# Shaping a minibinder against a DUF2288 protein

Our target is a DUF2288 domain-containing protein from Pseudomonadota, with this sequence: MTNDDKKTNDIDALRANINNEAAQINWKELERLFAGGWLIYVSSDKNLLDVAIAFTLDNKAEVSQWLTSGEVTKVSVEQAKQWHEQNTVFWSTVVKPWVLIQPLKDSNEDTEQNKSIH

We begin from a 66-residue minibinder: SPSPLEFIKAEIRLAYYILLGMSKKDAKKNFKGYKKMFYRLVKENGLPDSAIDGALKEVEDDINAQ

Structure prediction before any mutation:
């Protein structure tokens, strides 16, 4: 077993733990966290778990790139207003102290069917 | 939930990621603004400036080393 194989297994374990803590949540339940400044938006074009892993492992290159492009960013007042009106549903996961949220791709697609984020 | 200090340190880390996406010259300029803002935020939370000196020095050192 090489060091590369052990590192891959550790990342797989981290991904599984983050996936197990992921949850679907509507905007009304997130409003308090928005007011406190804890929410990080993740674009629907990204894999939420990959972003959470990159934050957890301090992957400076990936995180910097996403923040620069706006694919990952603090939730804005404009986003909050829109999501309040629509009561948008999100995948969420915690990377202390942040709560990362990603809008569901299709609001009707994510009813109680417990889809994993890959 | 995190303490005010833990939150401020996390905000410094986000600012650091943003600064890494800039040229060294722009990063130095923008860091001055971030530094002023973070010291104000620390004071508003009843914390001494020294509480974040180390975190800010690490960011500054990395910018200068780029």

The site on the target combines helical residues, including F55, K60, V63, S64 and L67, with strand residues such as I40, K74 and W98, and the loop residues W38, D58 and P97. The binder meets it mainly with its first helix.

Every structure and binding outcome here is a computational estimate, and none has been measured. We build each candidate on the best design so far, the incumbent, and compare the two. Substitutions always refer to the binder.

## The middle of the first helix

Let's begin with L14->E, which is predicted to diminish binding sharply. The leucine rests against the target's L67, K74 and W98, and with glutamate there the complex cannot be modelled reliably. A nearby lysine might seem a good partner for an acid, but burying a charge among nonpolar groups probably costs more than that pairing could repay.

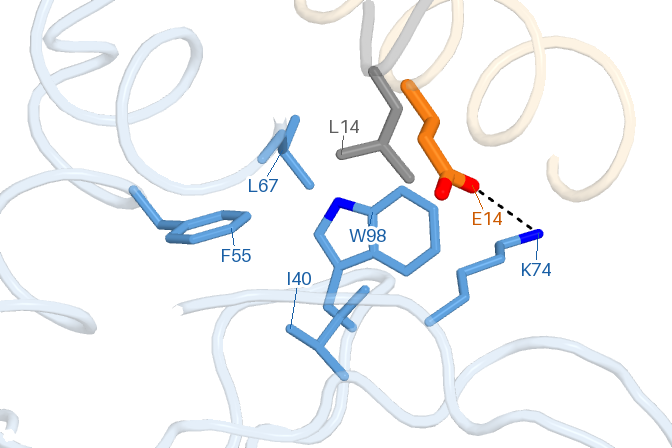
L14->E near target L67, K74 and W98, with the old side chain in gray, the new one in orange and target residues in blue. Throughout, dashed lines are the polar contacts of just the one model drawn; the description keeps to bonds found in a majority of the models.

Next we pair A10->I with Y17->Q and get a much poorer predicted binder. Binder A10 sits against target P97 and W98. Binder Y17 hydrogen-bonds to the target's D58, makes a backbone hydrogen bond with S64, and lies against K60, V63 and L67. Glutamine lacks that broad ring, but with two substitutions and no dependable placement, we cannot apportion the loss.

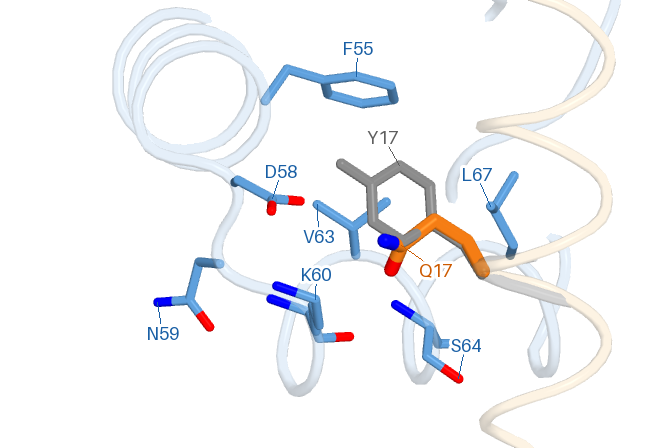
Y17->Q, laid onto the earlier design's pose, near target D58, K60, V63 and L67.

With R13->Y and Y17->I together, predicted affinity falls steeply, and the binder's position becomes uncertain. Both original side chains engage target D58, the arginine through a salt bridge and the tyrosine through a hydrogen bond. Removing both may leave that acid poorly partnered.

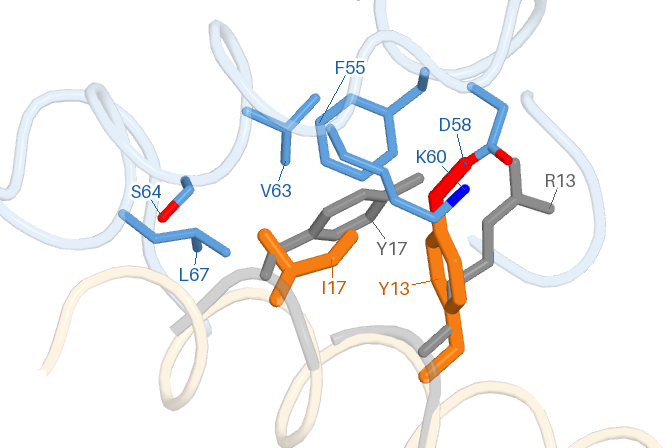
Y17->I and R13->Y near target F55, D58, K60 and L67.

## Along the helix, from target W38 to K60

F7->M leaves predicted binding about where it was. The phenylalanine touches target G37, W38 and W98, and methionine keeps the tryptophan contacts while letting go of G37. An aromatic ring seems dispensable here, but there is no gain, so the starting design remains the incumbent.

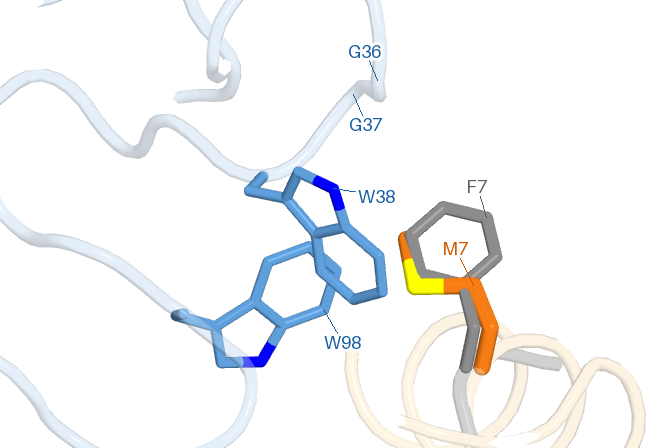
F7->M near target G37, W38 and W98.

A candidate carrying A10->R and L20->G is expected to be a far weaker binder. The arginine hydrogen-bonds to the backbone of target G37 and lies against W38 and W98, but brings its positive charge close to K74. Glycine only grazes target K60, which leucine had rested against, and also tends to destabilize helices.

Elsewhere, binder Y16 gains a hydrogen bond to target D58, and binder D62 a salt bridge with K60. Meanwhile binder P2 leaves target P97, and binder F7 leaves both tryptophans. New polar contacts do not guarantee a better interface.

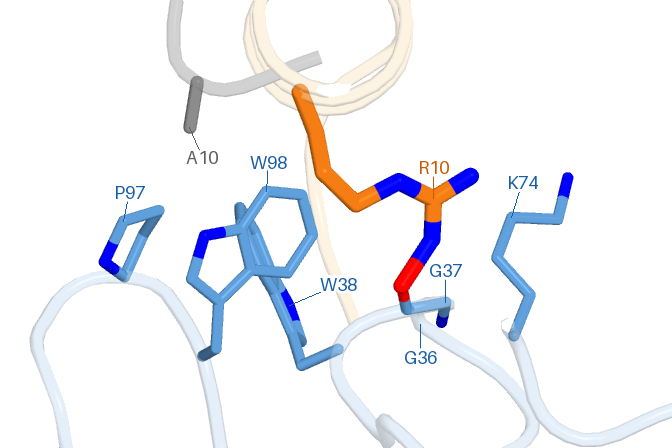
A10->R near target G37, W38, K74 and W98.

L14->Q is predicted to impair binding severely. No trustworthy arrangement emerges to replace leucine's contacts with target L67, K74 and W98. Glutamine is neutral, so charge alone is unlikely to explain the glutamate result. This patch seems to want a nonpolar surface.

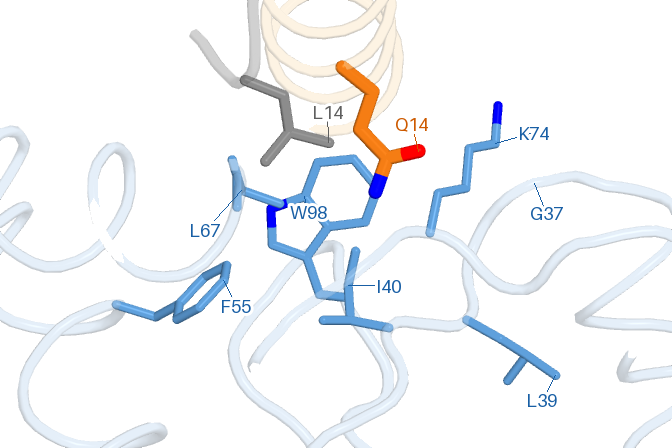
L14->Q near target F55, L67, K74 and W98.

For L20->Q, predicted affinity drops a long way. Both side chains lie against target K60, so the contacts do not explain the difference. Leucine may simply cover the hydrocarbon stem of that lysine better than an amide can.

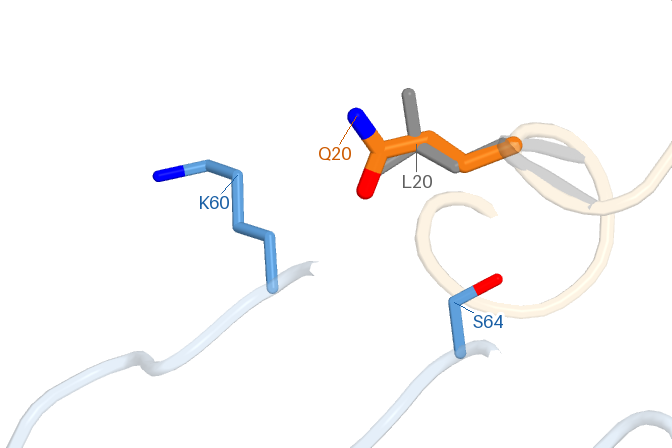
L20->Q near target K60 and S64.

## The side chains facing target D58 and W38

Combining A10->R with R13->M gives a much poorer predicted binder, with no clear way of sitting on the target. Methionine cannot make the salt bridge from binder position 13 to target D58, and arginine puts a long, charged chain where alanine met P97 and W98. Either could be responsible.

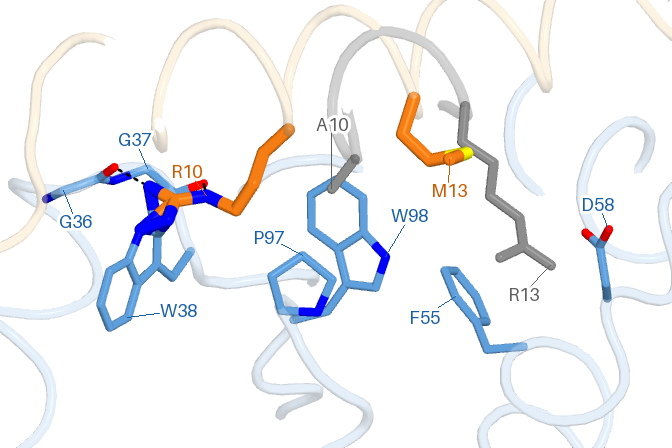
A10->R and R13->M near target D58, P97 and W98.

R13->K is predicted to improve binding. Lysine keeps arginine's salt bridge with target D58, so the contacts offer no obvious reason, although its slimmer tip might fit more easily. This substitution is made alone and earns the credit, and K13 passes into the new incumbent.

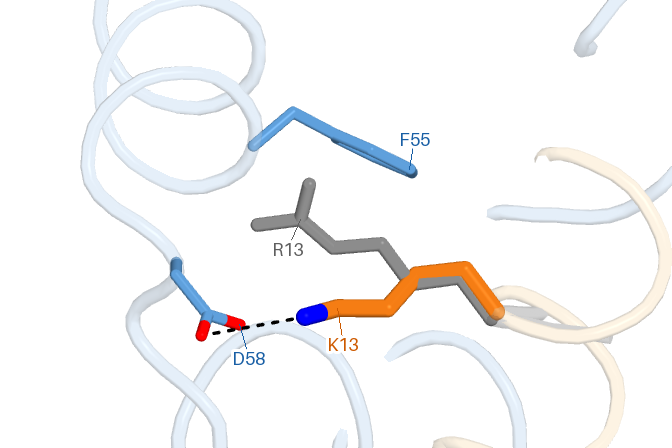
R13->K near target F55 and D58.

Now take F7->R with Y16->K, a pair predicted to boost binding. The arginine gives up phenylalanine's contacts with target G37 and W98, stays against W38, and hydrogen-bonds to the backbone of G36. At binder position 16, tyrosine had leaned on target K60, whereas lysine forms a salt bridge with D58, a link that binder K13 now loses. Binder Y17 also picks up target F55, and binder D62 meets K60.

There are possible costs, since the new arginine approaches target K74 and the new lysine approaches K60, all positively charged. We cannot separate the two substitutions, and we carry both forward.

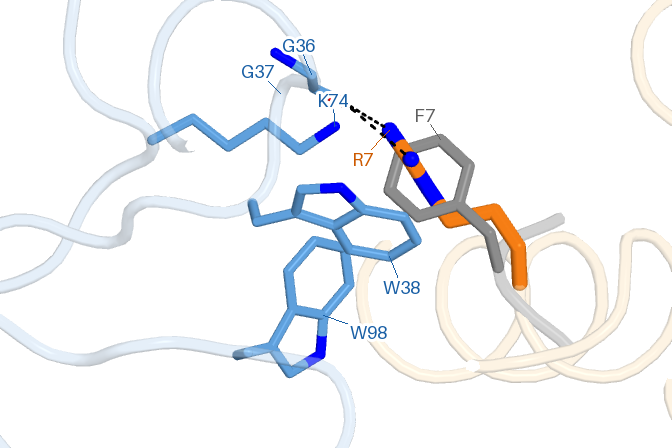
F7->R near target G36, W38 and K74.

## The patch around target F55, L67 and W98

Y17->M together with I18->F is predicted to diminish binding greatly, and the model cannot settle on a complex. Binder I18 only brushes target L67, while Y17 spans F55, K60, V63 and L67 and hydrogen-bonds to D58. Methionine has neither ring nor hydroxyl, which makes it a plausible cause, though the bulky phenylalanine could also interfere.

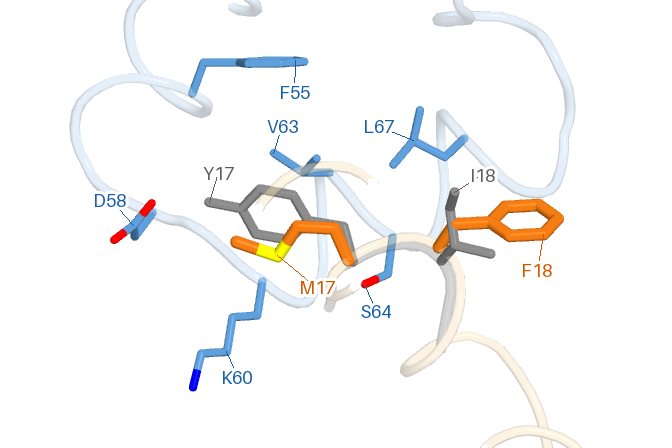
Y17->M and I18->F near target F55, D58, V63 and L67.

Predicted affinity plunges with A10->Y and L14->V, and the docking is again unreliable. In the incumbent, binder L14 reaches target F55, K74 and W98. Valine is nonpolar but shorter and less suited to a helix, so it may fall short of them. Tyrosine also adds bulk beside target P97 and W98, and the two effects remain entangled.

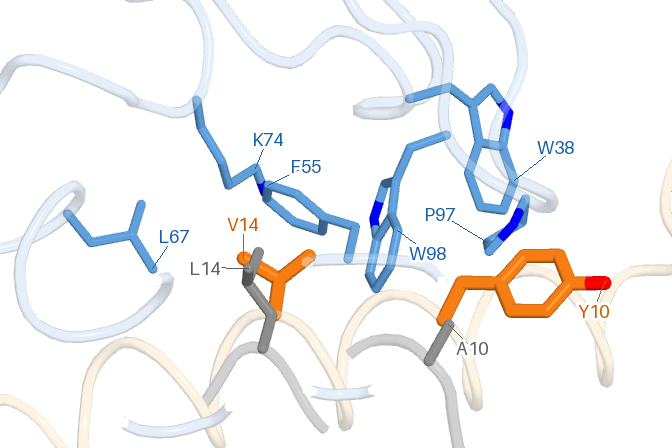
L14->V and A10->Y near target F55, K74, P97 and W98.

The candidate with L14->W and D62->L is expected to be a stronger binder. Tryptophan keeps leucine's contacts with target F55, K74 and W98 and extends to I40, L67 and T73. On the binder's third helix, leucine lies against target K60, as the aspartate did. Binder K13 now meets target W98, which binder A10 and E11 leave, and binder R7 is no longer close to K74.

A large ring filling a mostly nonpolar patch is an attractive explanation, and it fits the other results at position 14. Still, neither substitution is tested alone. Both join the incumbent.

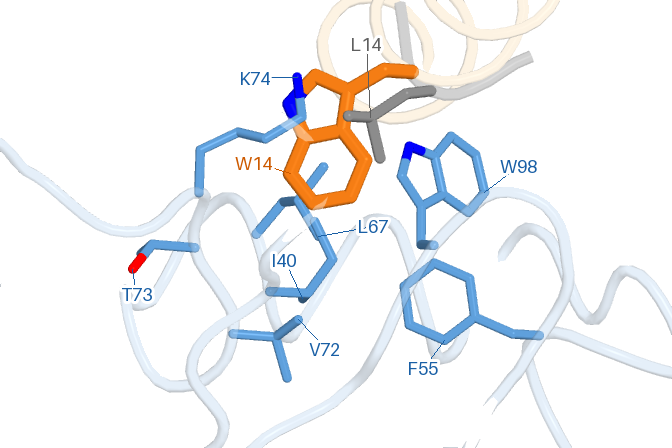
L14->W near target I40, F55, L67, T73, K74 and W98.

With A10->W and K16->N, predicted affinity is essentially unchanged. Where alanine touches target P97, tryptophan reaches W98 as well. Asparagine forfeits the salt bridge with target D58 and only skims K60, and binder W14 loses target T73. Gains and losses may cancel. We keep the incumbent, but learn that position 10 can hold a large side chain in this setting.

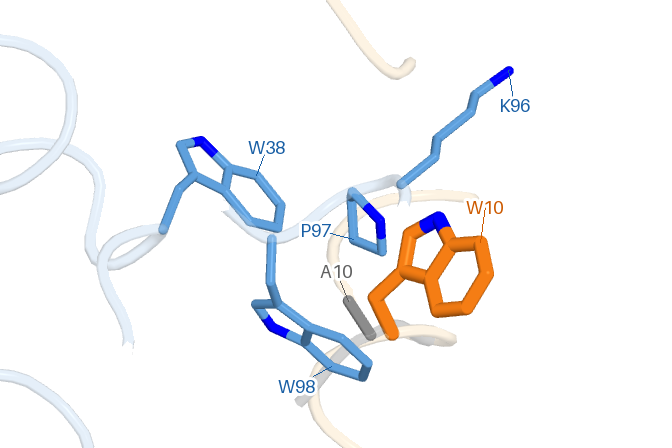
A10->W near target W38, P97 and W98.

## Target K60 and the edges of the interface

Y17->I with L20->R is predicted to impair binding heavily, leaving no credible bound arrangement. Isoleucine cannot reproduce tyrosine's hydrogen bond to target D58 and offers less surface to F55, K60 and V63. Arginine would place a positive charge where leucine rests on target K60. Both changes could plausibly contribute.

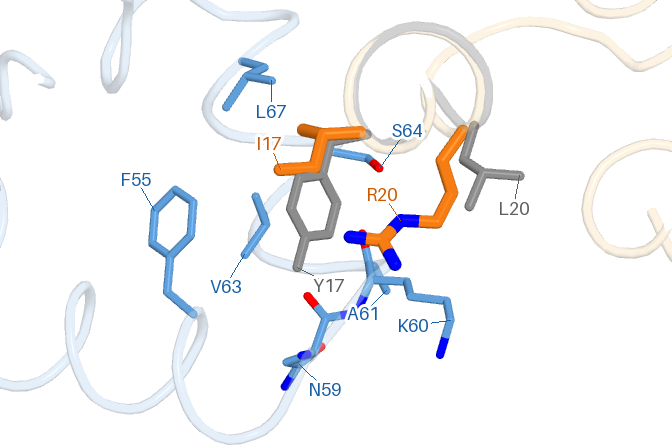
Y17->I and L20->R, laid onto the earlier design's pose, near target F55, K60, V63 and S64.

L20->H plus L62->I makes a poorer predicted binder. Both positions still touch target K60, and histidine even adds S64, so lost contacts are not the explanation. Histidine's polarity or isoleucine's branched shape may suit the lysine stem less well.

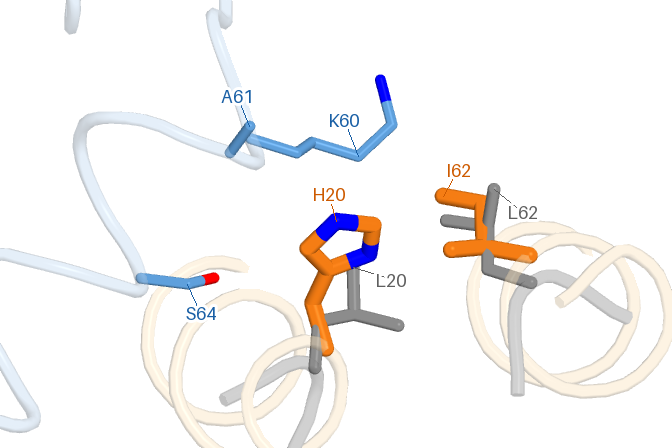
L20->H and L62->I near target K60 and S64.

S23->K makes little difference to predicted binding. This binder loop position has no lasting contact with the target as either serine or lysine, which probably accounts for its tolerance. The incumbent stays.

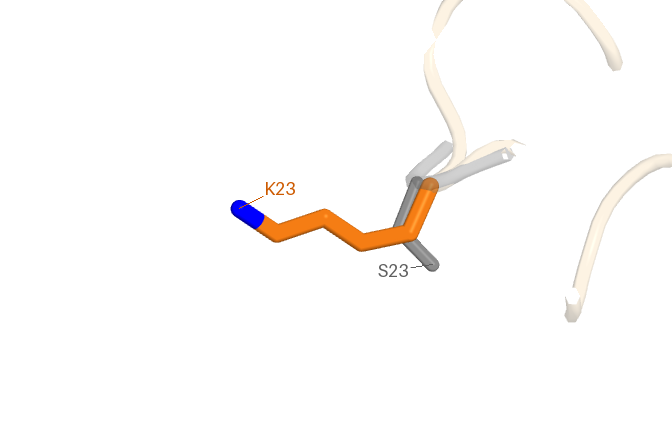
S23->K, with no target residue close enough to be drawn.

When A10->Q accompanies L62->K, we get a far weaker expected binder whose placement is in doubt. Glutamine puts a polar group where alanine meets target P97, and lysine replaces leucine's contact with target K60 by a possible repulsion. We cannot tell which matters more.

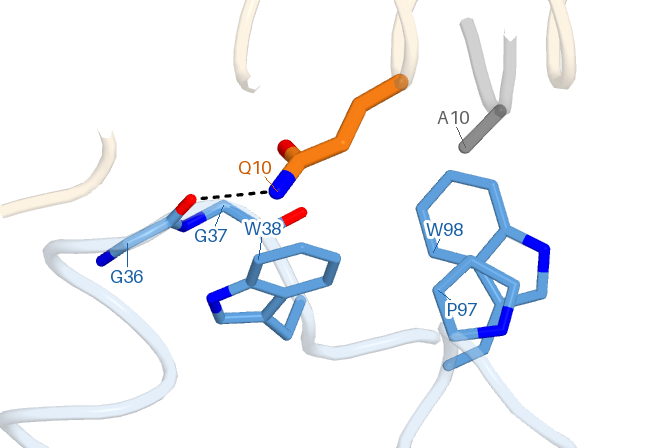
A10->Q near target W38, P97 and W98.

## What this target asks of a binder

The best design overall carries F7->R, R13->K, L14->W, Y16->K and D62->L. It is a far better predicted binder than the starting design, and its interface is modelled with confidence.

Here is its sequence: SPSPLERIKAEIKWAKYILLGMSKKDAKKNFKGYKKMFYRLVKENGLPDSAIDGALKEVEDLINAQ

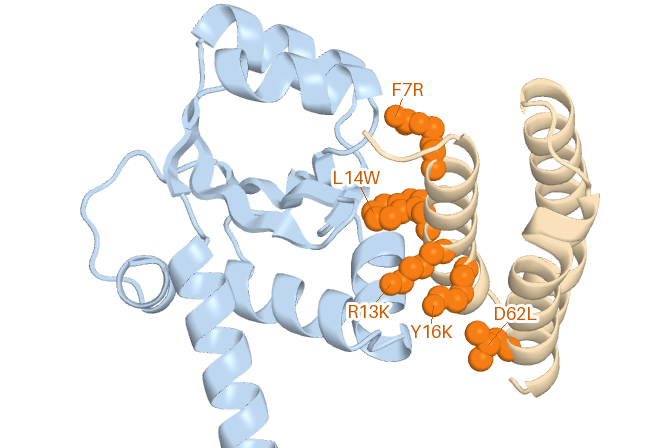
The final complex, with the target in pale blue, the binder in pale orange and the side chains that differ from the start as orange spheres.

The predictions favor a large, hydrophobic side chain at binder position 14, with tryptophan covering the target's patch around I40, F55, L67 and W98. They favor keeping tyrosine at 17, whose ring meets target F55, K60 and V63 while its hydroxyl can engage D58. Every candidate that replaces it is predicted to bind far more weakly, though each also carries another substitution. Target K60 seems best served by nonpolar neighbours, with leucines at binder positions 20 and 62.

Around that core, the favored design uses well-placed charges. Binder K16 pairs with target D58, E11 pairs with K74, and R7 reaches the backbone of G36 while resting on W38. Lysine is preferred to arginine at binder position 13, where it ends up against target W98. Alanine suffices at 10, beside target P97, although tryptophan can be accommodated.

The predictions argue most directly against glutamate or glutamine at binder position 14 and glutamine at 20. Less certainly, they discourage losing the tyrosine at 17, placing polar side chains at 10, and putting positive charges at 20 or 62, next to the target's K60.